# Fitting a minibinder to YncA

An arginine stands on a helix of the L-amino acid N-acyltransferase YncA, offering both a positive charge and a long stem to lean against. A methionine, a tyrosine and a glutamate share its helix, and nearby strands and loops complete the surface considered here.

Target sequence: MFVRLALREDEDAVIEMATANARETMPGEPIDADVMHERFQEYLDTSFPTAFVVQDNGRLVGLLVADTGSYDHRTGFFVLQKVLYVSPDKRGTRAAVLLANELISYATRMGAVEIVGGNDNDFQSERTARFMERFGFRRVGFMMSKRLDGQHGPESQ

Starting binder, 63 residues: MKTETQKRMDSFLEGLAKMSFFADEAYLRRIEDNYVDDTGLSDENIEELRAGLEEIIRKAKER

The two are predicted to dock like this:
Amino acid sequence: MFVRLALREDEDAVIEMATANARETMPGEPIDADVMHERFQEYLDTSFPTAFVVQDNGRLVGLLVADTGSYDHRTGFFVLQKVLYVSPDKRGTRAAVLLANELISYATRMGAVEIVGGNDNDFQSERTARFMERFGFRRVGFMMSKRLDGQHGPESQ
Amino acid sequence: MKTETQKRMDSFLEGLAKMSFFADEAYLRRIEDNYVDDTGLSDENIEELRAGLEEIIRKAKER
């Protein structure tokens, strides 16, 4: 079991994992395949956004997606952890630890000022926060969300 | 021209080249060793990957 950058041949597996993550953490969220393919191409072509995968005996079992943001008040940039997903059968293994260490290593090598991440949804928020704290992350506030698209009915499913 | 295995190896080497801007030689070699151990490549393909990584490391040192 090891972590590496996502490769071109990983596209189907990465999109499957990203879709599984979206289904689990944001139930009812519309999924657009063309958008996901475009984002994957971006992961291959840029330093940010980029994707890392955990490979275990030829199978991809983990996904980390990271991007950057800028500050309004200072120089430098921060890394935004967007997706941190482990396949259900590999939860409780080193997979999540490998992804967290890779996020920190990559952000450090890129010269980021900080990493911002954790839950932007209600899925297992306390567990995720405690996991991140083991890596030196600090709880600094609350993520607030207000839906404006009105997609909560059968059409969104 | 190129086989599917050769295309995958080329893509992997492009990933290592991208990582060479952020990771040292020891990290890159460890990732390649893990990939080789996990994918079951032929000895000829392993030699090709090793040569590709040596070129990446050489270019990184020139930066």

Every structure and every effect of a sequence change described here is computed, not measured. Each round makes its swaps on the current lead, the best binder so far. The starting design is the first lead, and it has no reliably predicted position on the target.

## Round 1: Arg8→Ile and Tyr27→Phe

The binder bearing these swaps is predicted to stick to the target less well than the current lead. Helix 1 loses a positive charge and helix 2 a hydroxyl. Neither design docks convincingly, so no contact explains the drop.

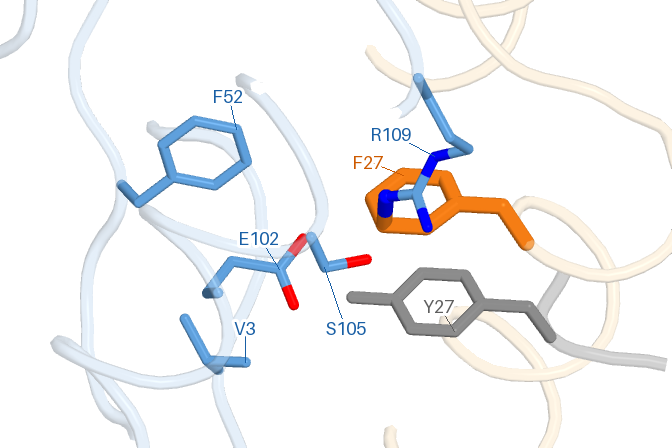
Tyr27→Phe near the target's Glu102, Ser105 and Arg109, with the old side chain gray, the new one orange and target residues blue. Each close-up shows one of several predicted models, with close polar atoms joined by dashes; a bond that most other predictions lack is treated as absent in the text.

## Round 2: Gly15→Leu

Predicted affinity worsens. Leucine generally suits a helix better than glycine, but adding this greasy side chain to helix 1 leaves the docking unresolved.

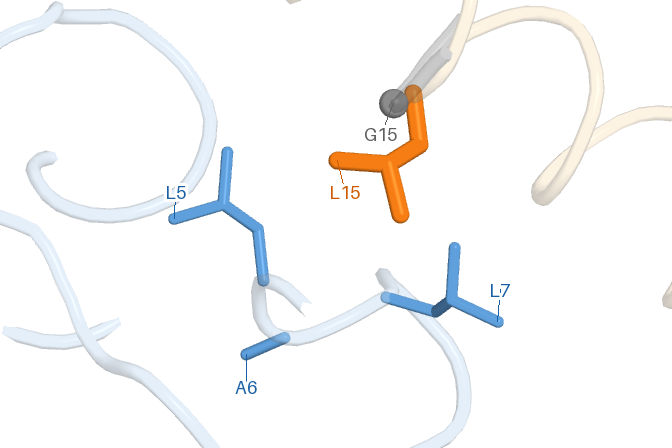
Gly15→Leu beside the target's Leu5, Ala6 and Leu7.

## Round 3: Gly15→Trp and Tyr27→Arg

This pair compromises modelled affinity. It puts a large ring on helix 1 and a positive charge on helix 2, and without a settled pose neither can be singled out.

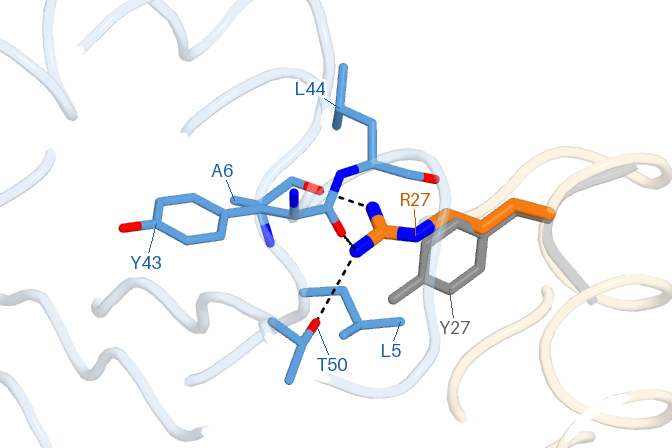
Tyr27→Arg, with the old binder laid onto the new pose and the target's Leu5, Tyr43 and Leu44 drawn.

## Round 4: Lys18→Tyr and Met19→Val

Set against the current lead, the variant shows inferior computed binding. Two flexible helix 1 side chains give way to a ring and a short, branched group. Placement stays uncertain.

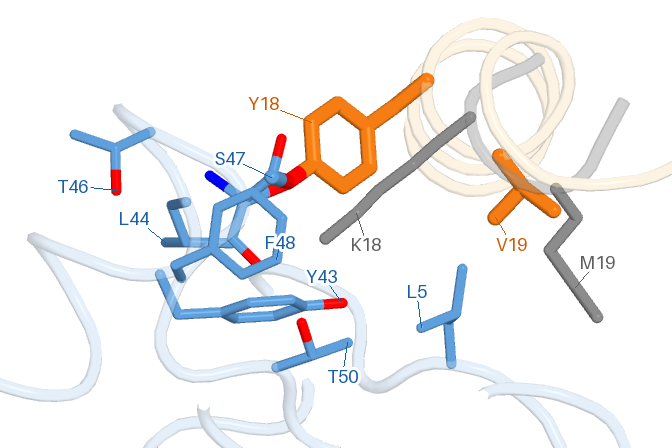
Lys18→Tyr and Met19→Val near the target's Leu5, Tyr43, Leu44 and Thr50.

## Round 5: Arg8→Phe and Ile31→Phe

With these swaps in place, the binder is expected to bind worse. An extra aromatic ring on each helix produces no dependable interface.

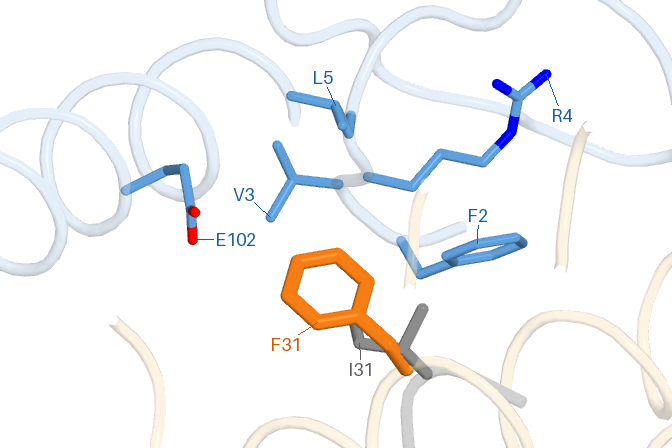
Ile31→Phe near the target's Phe2, Val3 and Arg4.

## Round 6: Ile31→Thr and Asn34→Gly

Versus the current lead, this variant is predicted to bind more weakly. Both replacements tend to loosen a helix and might unsettle helix 2, though there are no trustworthy contacts to consult.

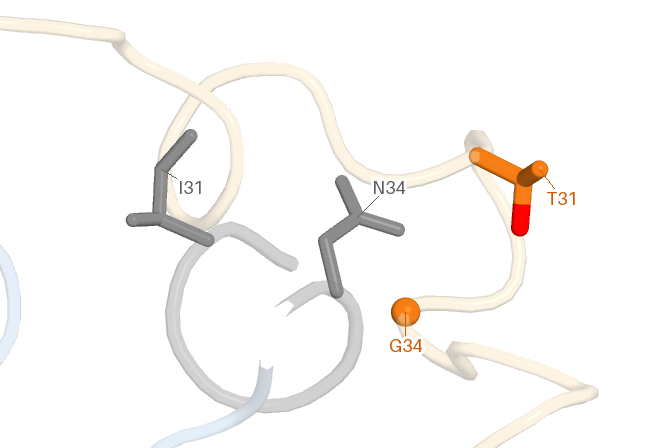
Ile31→Thr and Asn34→Gly, with the old binder laid onto the new pose and no target residue close enough to draw.

## Round 7: Arg8→Ser and Phe22→Tyr

The binder bearing this pair is modelled to stick about as well as the current lead. Helix 1 sheds a charge and gains two hydroxyls without finding a definite seat. The swaps are not kept.

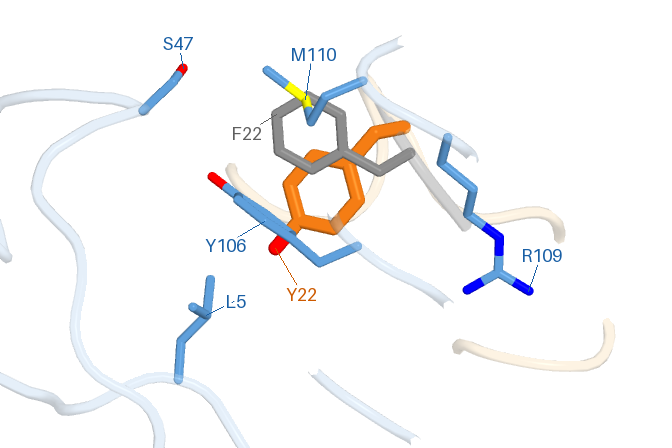
Phe22→Tyr near the target's Tyr106, Arg109 and Met110.

## Round 8: Gly15→Ile and Asp38→Trp

Computed affinity declines, and the pose remains undefined. Leucine, tryptophan and isoleucine at binder position 15 have now all appeared in poorer designs. Bulk may be unwelcome there, although only leucine is tested alone.

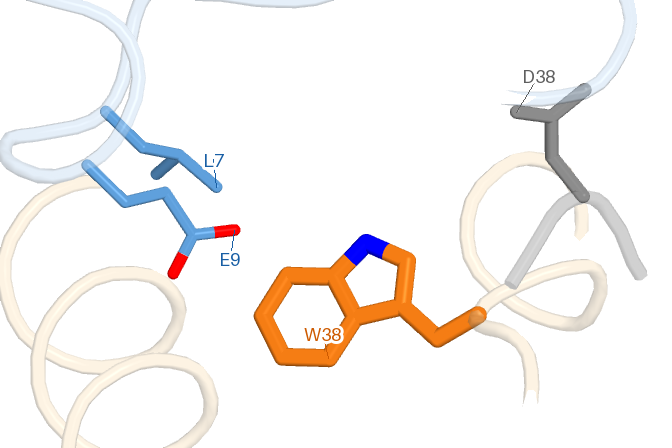
Asp38→Trp, with the old binder laid onto the new pose and the target's Leu7 and Glu9 drawn.

## Round 9: Phe22→Tyr and Tyr27→Phe

These swaps lower predicted affinity. In effect, a hydroxyl moves from helix 1's neighbor, helix 2, onto helix 1. Tyr27→Phe also features in the decline of round 1, which hints that a polar group helps there, but no firm pose supports the idea.

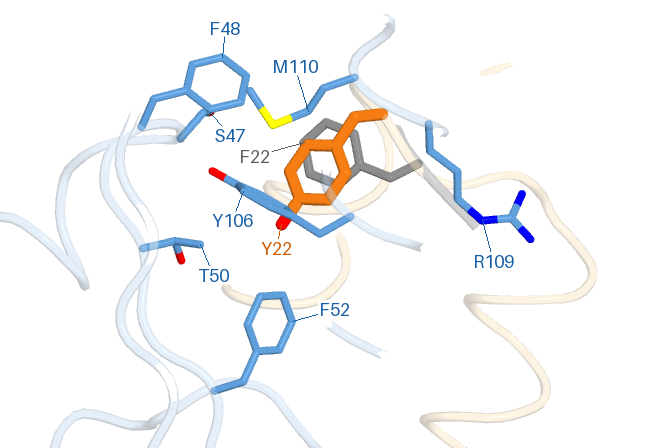
Phe22→Tyr near the target's Ser47, Tyr106, Arg109 and Met110.

## Round 10: Lys18→Arg and Asn34→His

The variant's modelled binding is about level with the current lead's. Helix 1 keeps its charge, helix 2 keeps a polar side chain, and docking is still ambiguous. The starting design remains the lead.

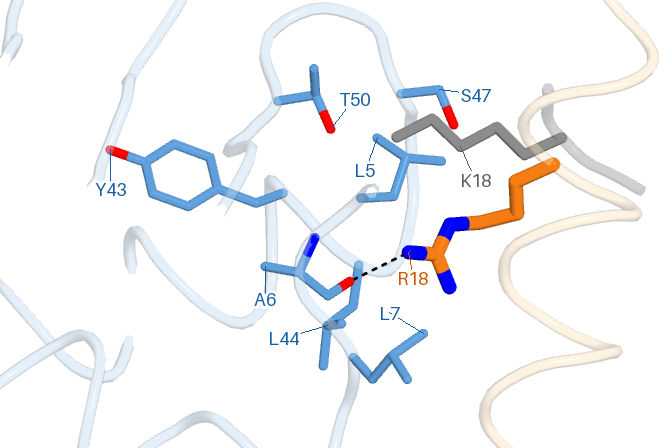
Lys18→Arg near the target's Leu5, Tyr43, Leu44 and Thr50.

## Round 11: Phe22→His and Gly40→Asp

With this pair in place, the binder is expected to bind better, and it becomes the current lead. A credible pose appears. His22, on helix 1, rests against the target's Met110, while its backbone hydrogen-bonds to the target's Arg109. Asp40, in a loop, makes no lasting contact with the target. Histidine's compact, polar ring plausibly suits this partly greasy, partly charged patch, but an indirect contribution from Asp40 cannot be excluded.

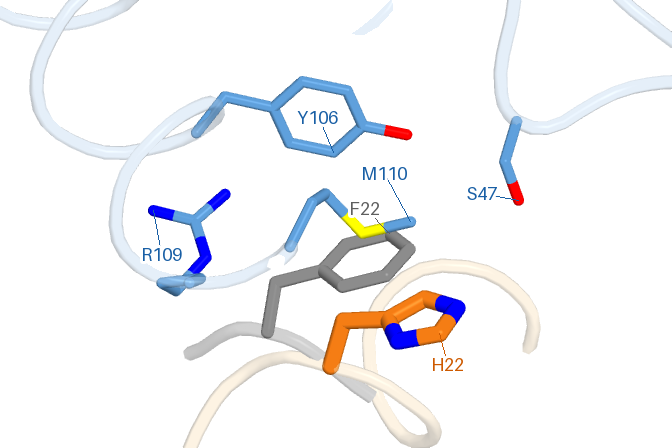
Phe22→His among the target's Ser47, Tyr106, Arg109 and Met110.

## Round 12: Ile31→Trp and Asp38→Trp

The variant is predicted to bind far more weakly than the current lead, and its pose becomes unreliable. Both sites are on helix 2. In the lead, Ile31 only grazes the target's Phe2, Val3 and Arg4. Asp38 does much more: it nestles against the target's Phe2, Gln55 and Asn57, and hydrogen-bonds to Gln55 and the backbone of Asn57 and Gly58, despite the like charge of Asp56 nearby. Tryptophan cannot accept hydrogen bonds as a carboxylate does, which may explain the loss, though crowding at position 31 could contribute.

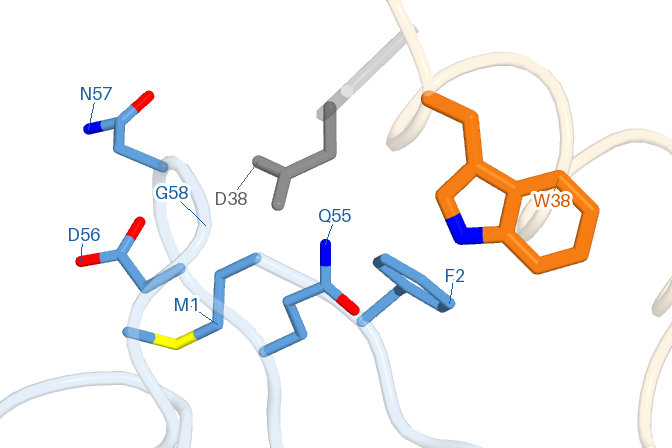
Asp38→Trp, with the variant laid onto the earlier pose beside the target's Phe2, Gln55, Asn57 and Gly58.

## Round 13: Gly15→Ser and Tyr27→His

The binder bearing these swaps is predicted to stick far better, and it takes over as the current lead. Ser15, like the glycine before it, just brushes the target's Leu5 and Leu7. His27 retains the tyrosine's hydrogen bond to the target's Glu102 but gives up its packing on Arg109.

Contacts shift elsewhere too. The binder's Met19 and His22 settle against the target's Tyr106, and its Asp24 forms a salt bridge with Arg109. Its Ala23 no longer packs on Arg109, and its Ser11 loses a hydrogen bond to the backbone of the target's Arg8. The gain may come from this reseating, with serine perhaps steadying helix 1 without much bulk, but the two swaps cannot be separated.

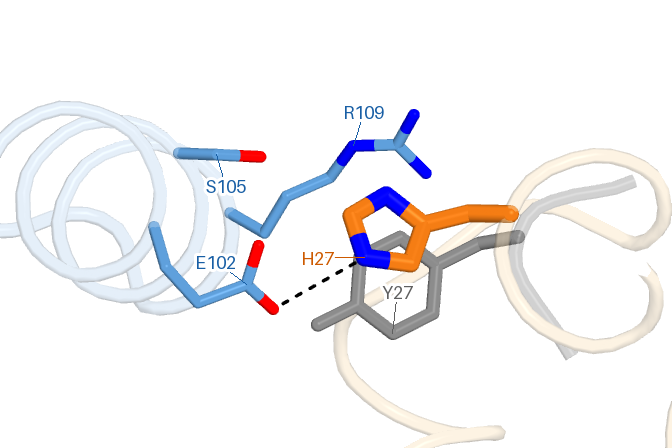
Tyr27→His near the target's Glu102, Ser105 and Arg109.

## Round 14: Phe12→Tyr and Ala23→Ile

Modelled affinity falls sharply, and the binder loses its defined position. In the current lead, Phe12 on helix 1 lies against the target's Leu7, while Ala23 in the loop skims Arg109. A hydroxyl may be costly beside the leucine, or isoleucine may crowd the arginine.

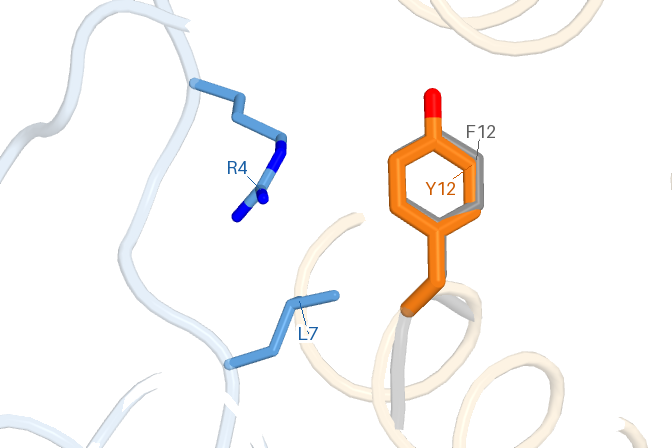
Phe12→Tyr, with the variant laid onto the earlier pose beside the target's Arg4 and Leu7.

## Round 15: His22→Asn and Tyr35→Leu

This pair severely compromises predicted affinity, leaving no convincing pose. In the current lead, His22 hydrogen-bonds to the target's Ser47 and packs against Tyr106 and Met110, while Tyr35 on helix 2 leans on the target's Phe2. Asparagine stays polar and leucine is greasy, but neither has a ring, so lost packing at either site is a reasonable explanation.

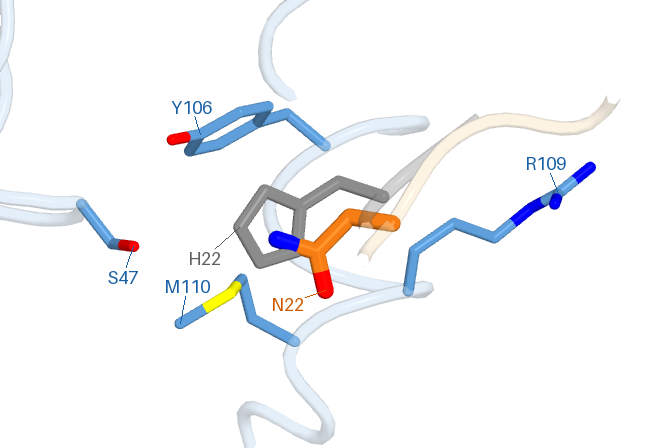
His22→Asn, with the variant laid onto the earlier pose among the target's Ser47, Tyr106, Arg109 and Met110.

## Round 16: Met19→Glu

Set against the current lead, the variant shows superior computed binding, and the swap is kept. Met19, on helix 1, packs on the target's Leu5 and Tyr106. Glutamate keeps the Leu5 contact, gives up Tyr106 and forms a salt bridge with Arg109. That bridge appears to outweigh the approach to the target's similarly charged Glu102.

Meanwhile, the binder's Ser15 comes to rest on Leu5, and its His22 trades a hydrogen bond to Ser47 for one to Arg109. Its Lys18 loses both its packing on Leu5 and a hydrogen bond to Thr50.

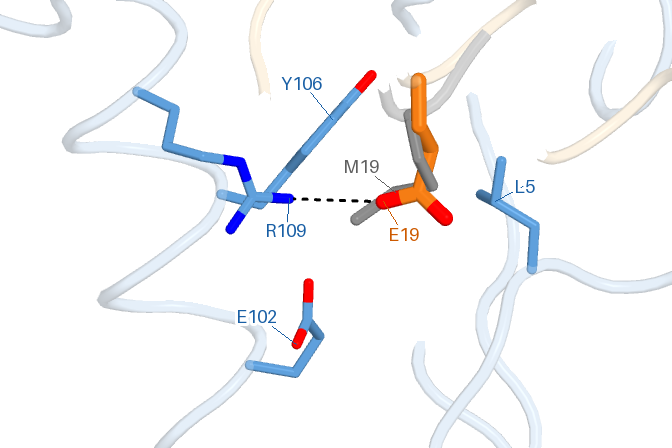
Met19→Glu among the target's Leu5, Glu102, Tyr106 and Arg109.

## The resulting design

The best design overall comes from round 16 and carries Gly15→Ser, Met19→Glu, Phe22→His, Tyr27→His and Gly40→Asp. It is predicted to bind far better than the start, with a confidently modelled interface.

Final binder: MKTETQKRMDSFLESLAKESFHADEAHLRRIEDNYVDDTDLSDENIEELRAGLEEIIRKAKER

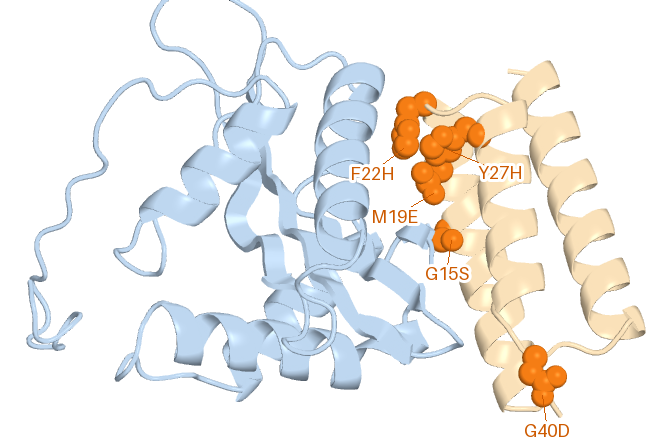
The whole final complex, with the target pale blue, the binder pale orange and side chains that differ from the start as orange spheres.

## What YncA wants from a binder

The predictions favor a binder that engages the target's Arg109 with an acid at position 19, long enough also to lie on Leu5, and a small polar ring at position 22 that packs on Tyr106 and Met110. The acid is the only gain traced to a single swap.

Further along helix 1, the favored design has a small residue at 15 against the target's Leu5 and phenylalanine at 12 against Arg4 and Leu7. Its Lys18 hydrogen-bonds to the backbone of the target's Tyr43, Leu44 and Thr46. Its Arg8 forms a salt bridge with the target's Asp10, and its Ser11 a hydrogen bond with Glu9.

At the other end of the interface, the binder's Asn34, Tyr35 and Asp38 gather around the target's Phe2. Asp38 and Thr39 supply polar partners for the target's Gln55, and Asp38 also engages the Asn57–Gly58 backbone. The binder's His27 and Asp40 arrive in improving pairs but are not among the main final contacts.

The predictions discourage large hydrophobic residues at 15. More tentatively, since the evidence comes from paired swaps, they also discourage tryptophan at 31 or 38, added bulk at 12 or 23, and removing the rings at 22 and 35.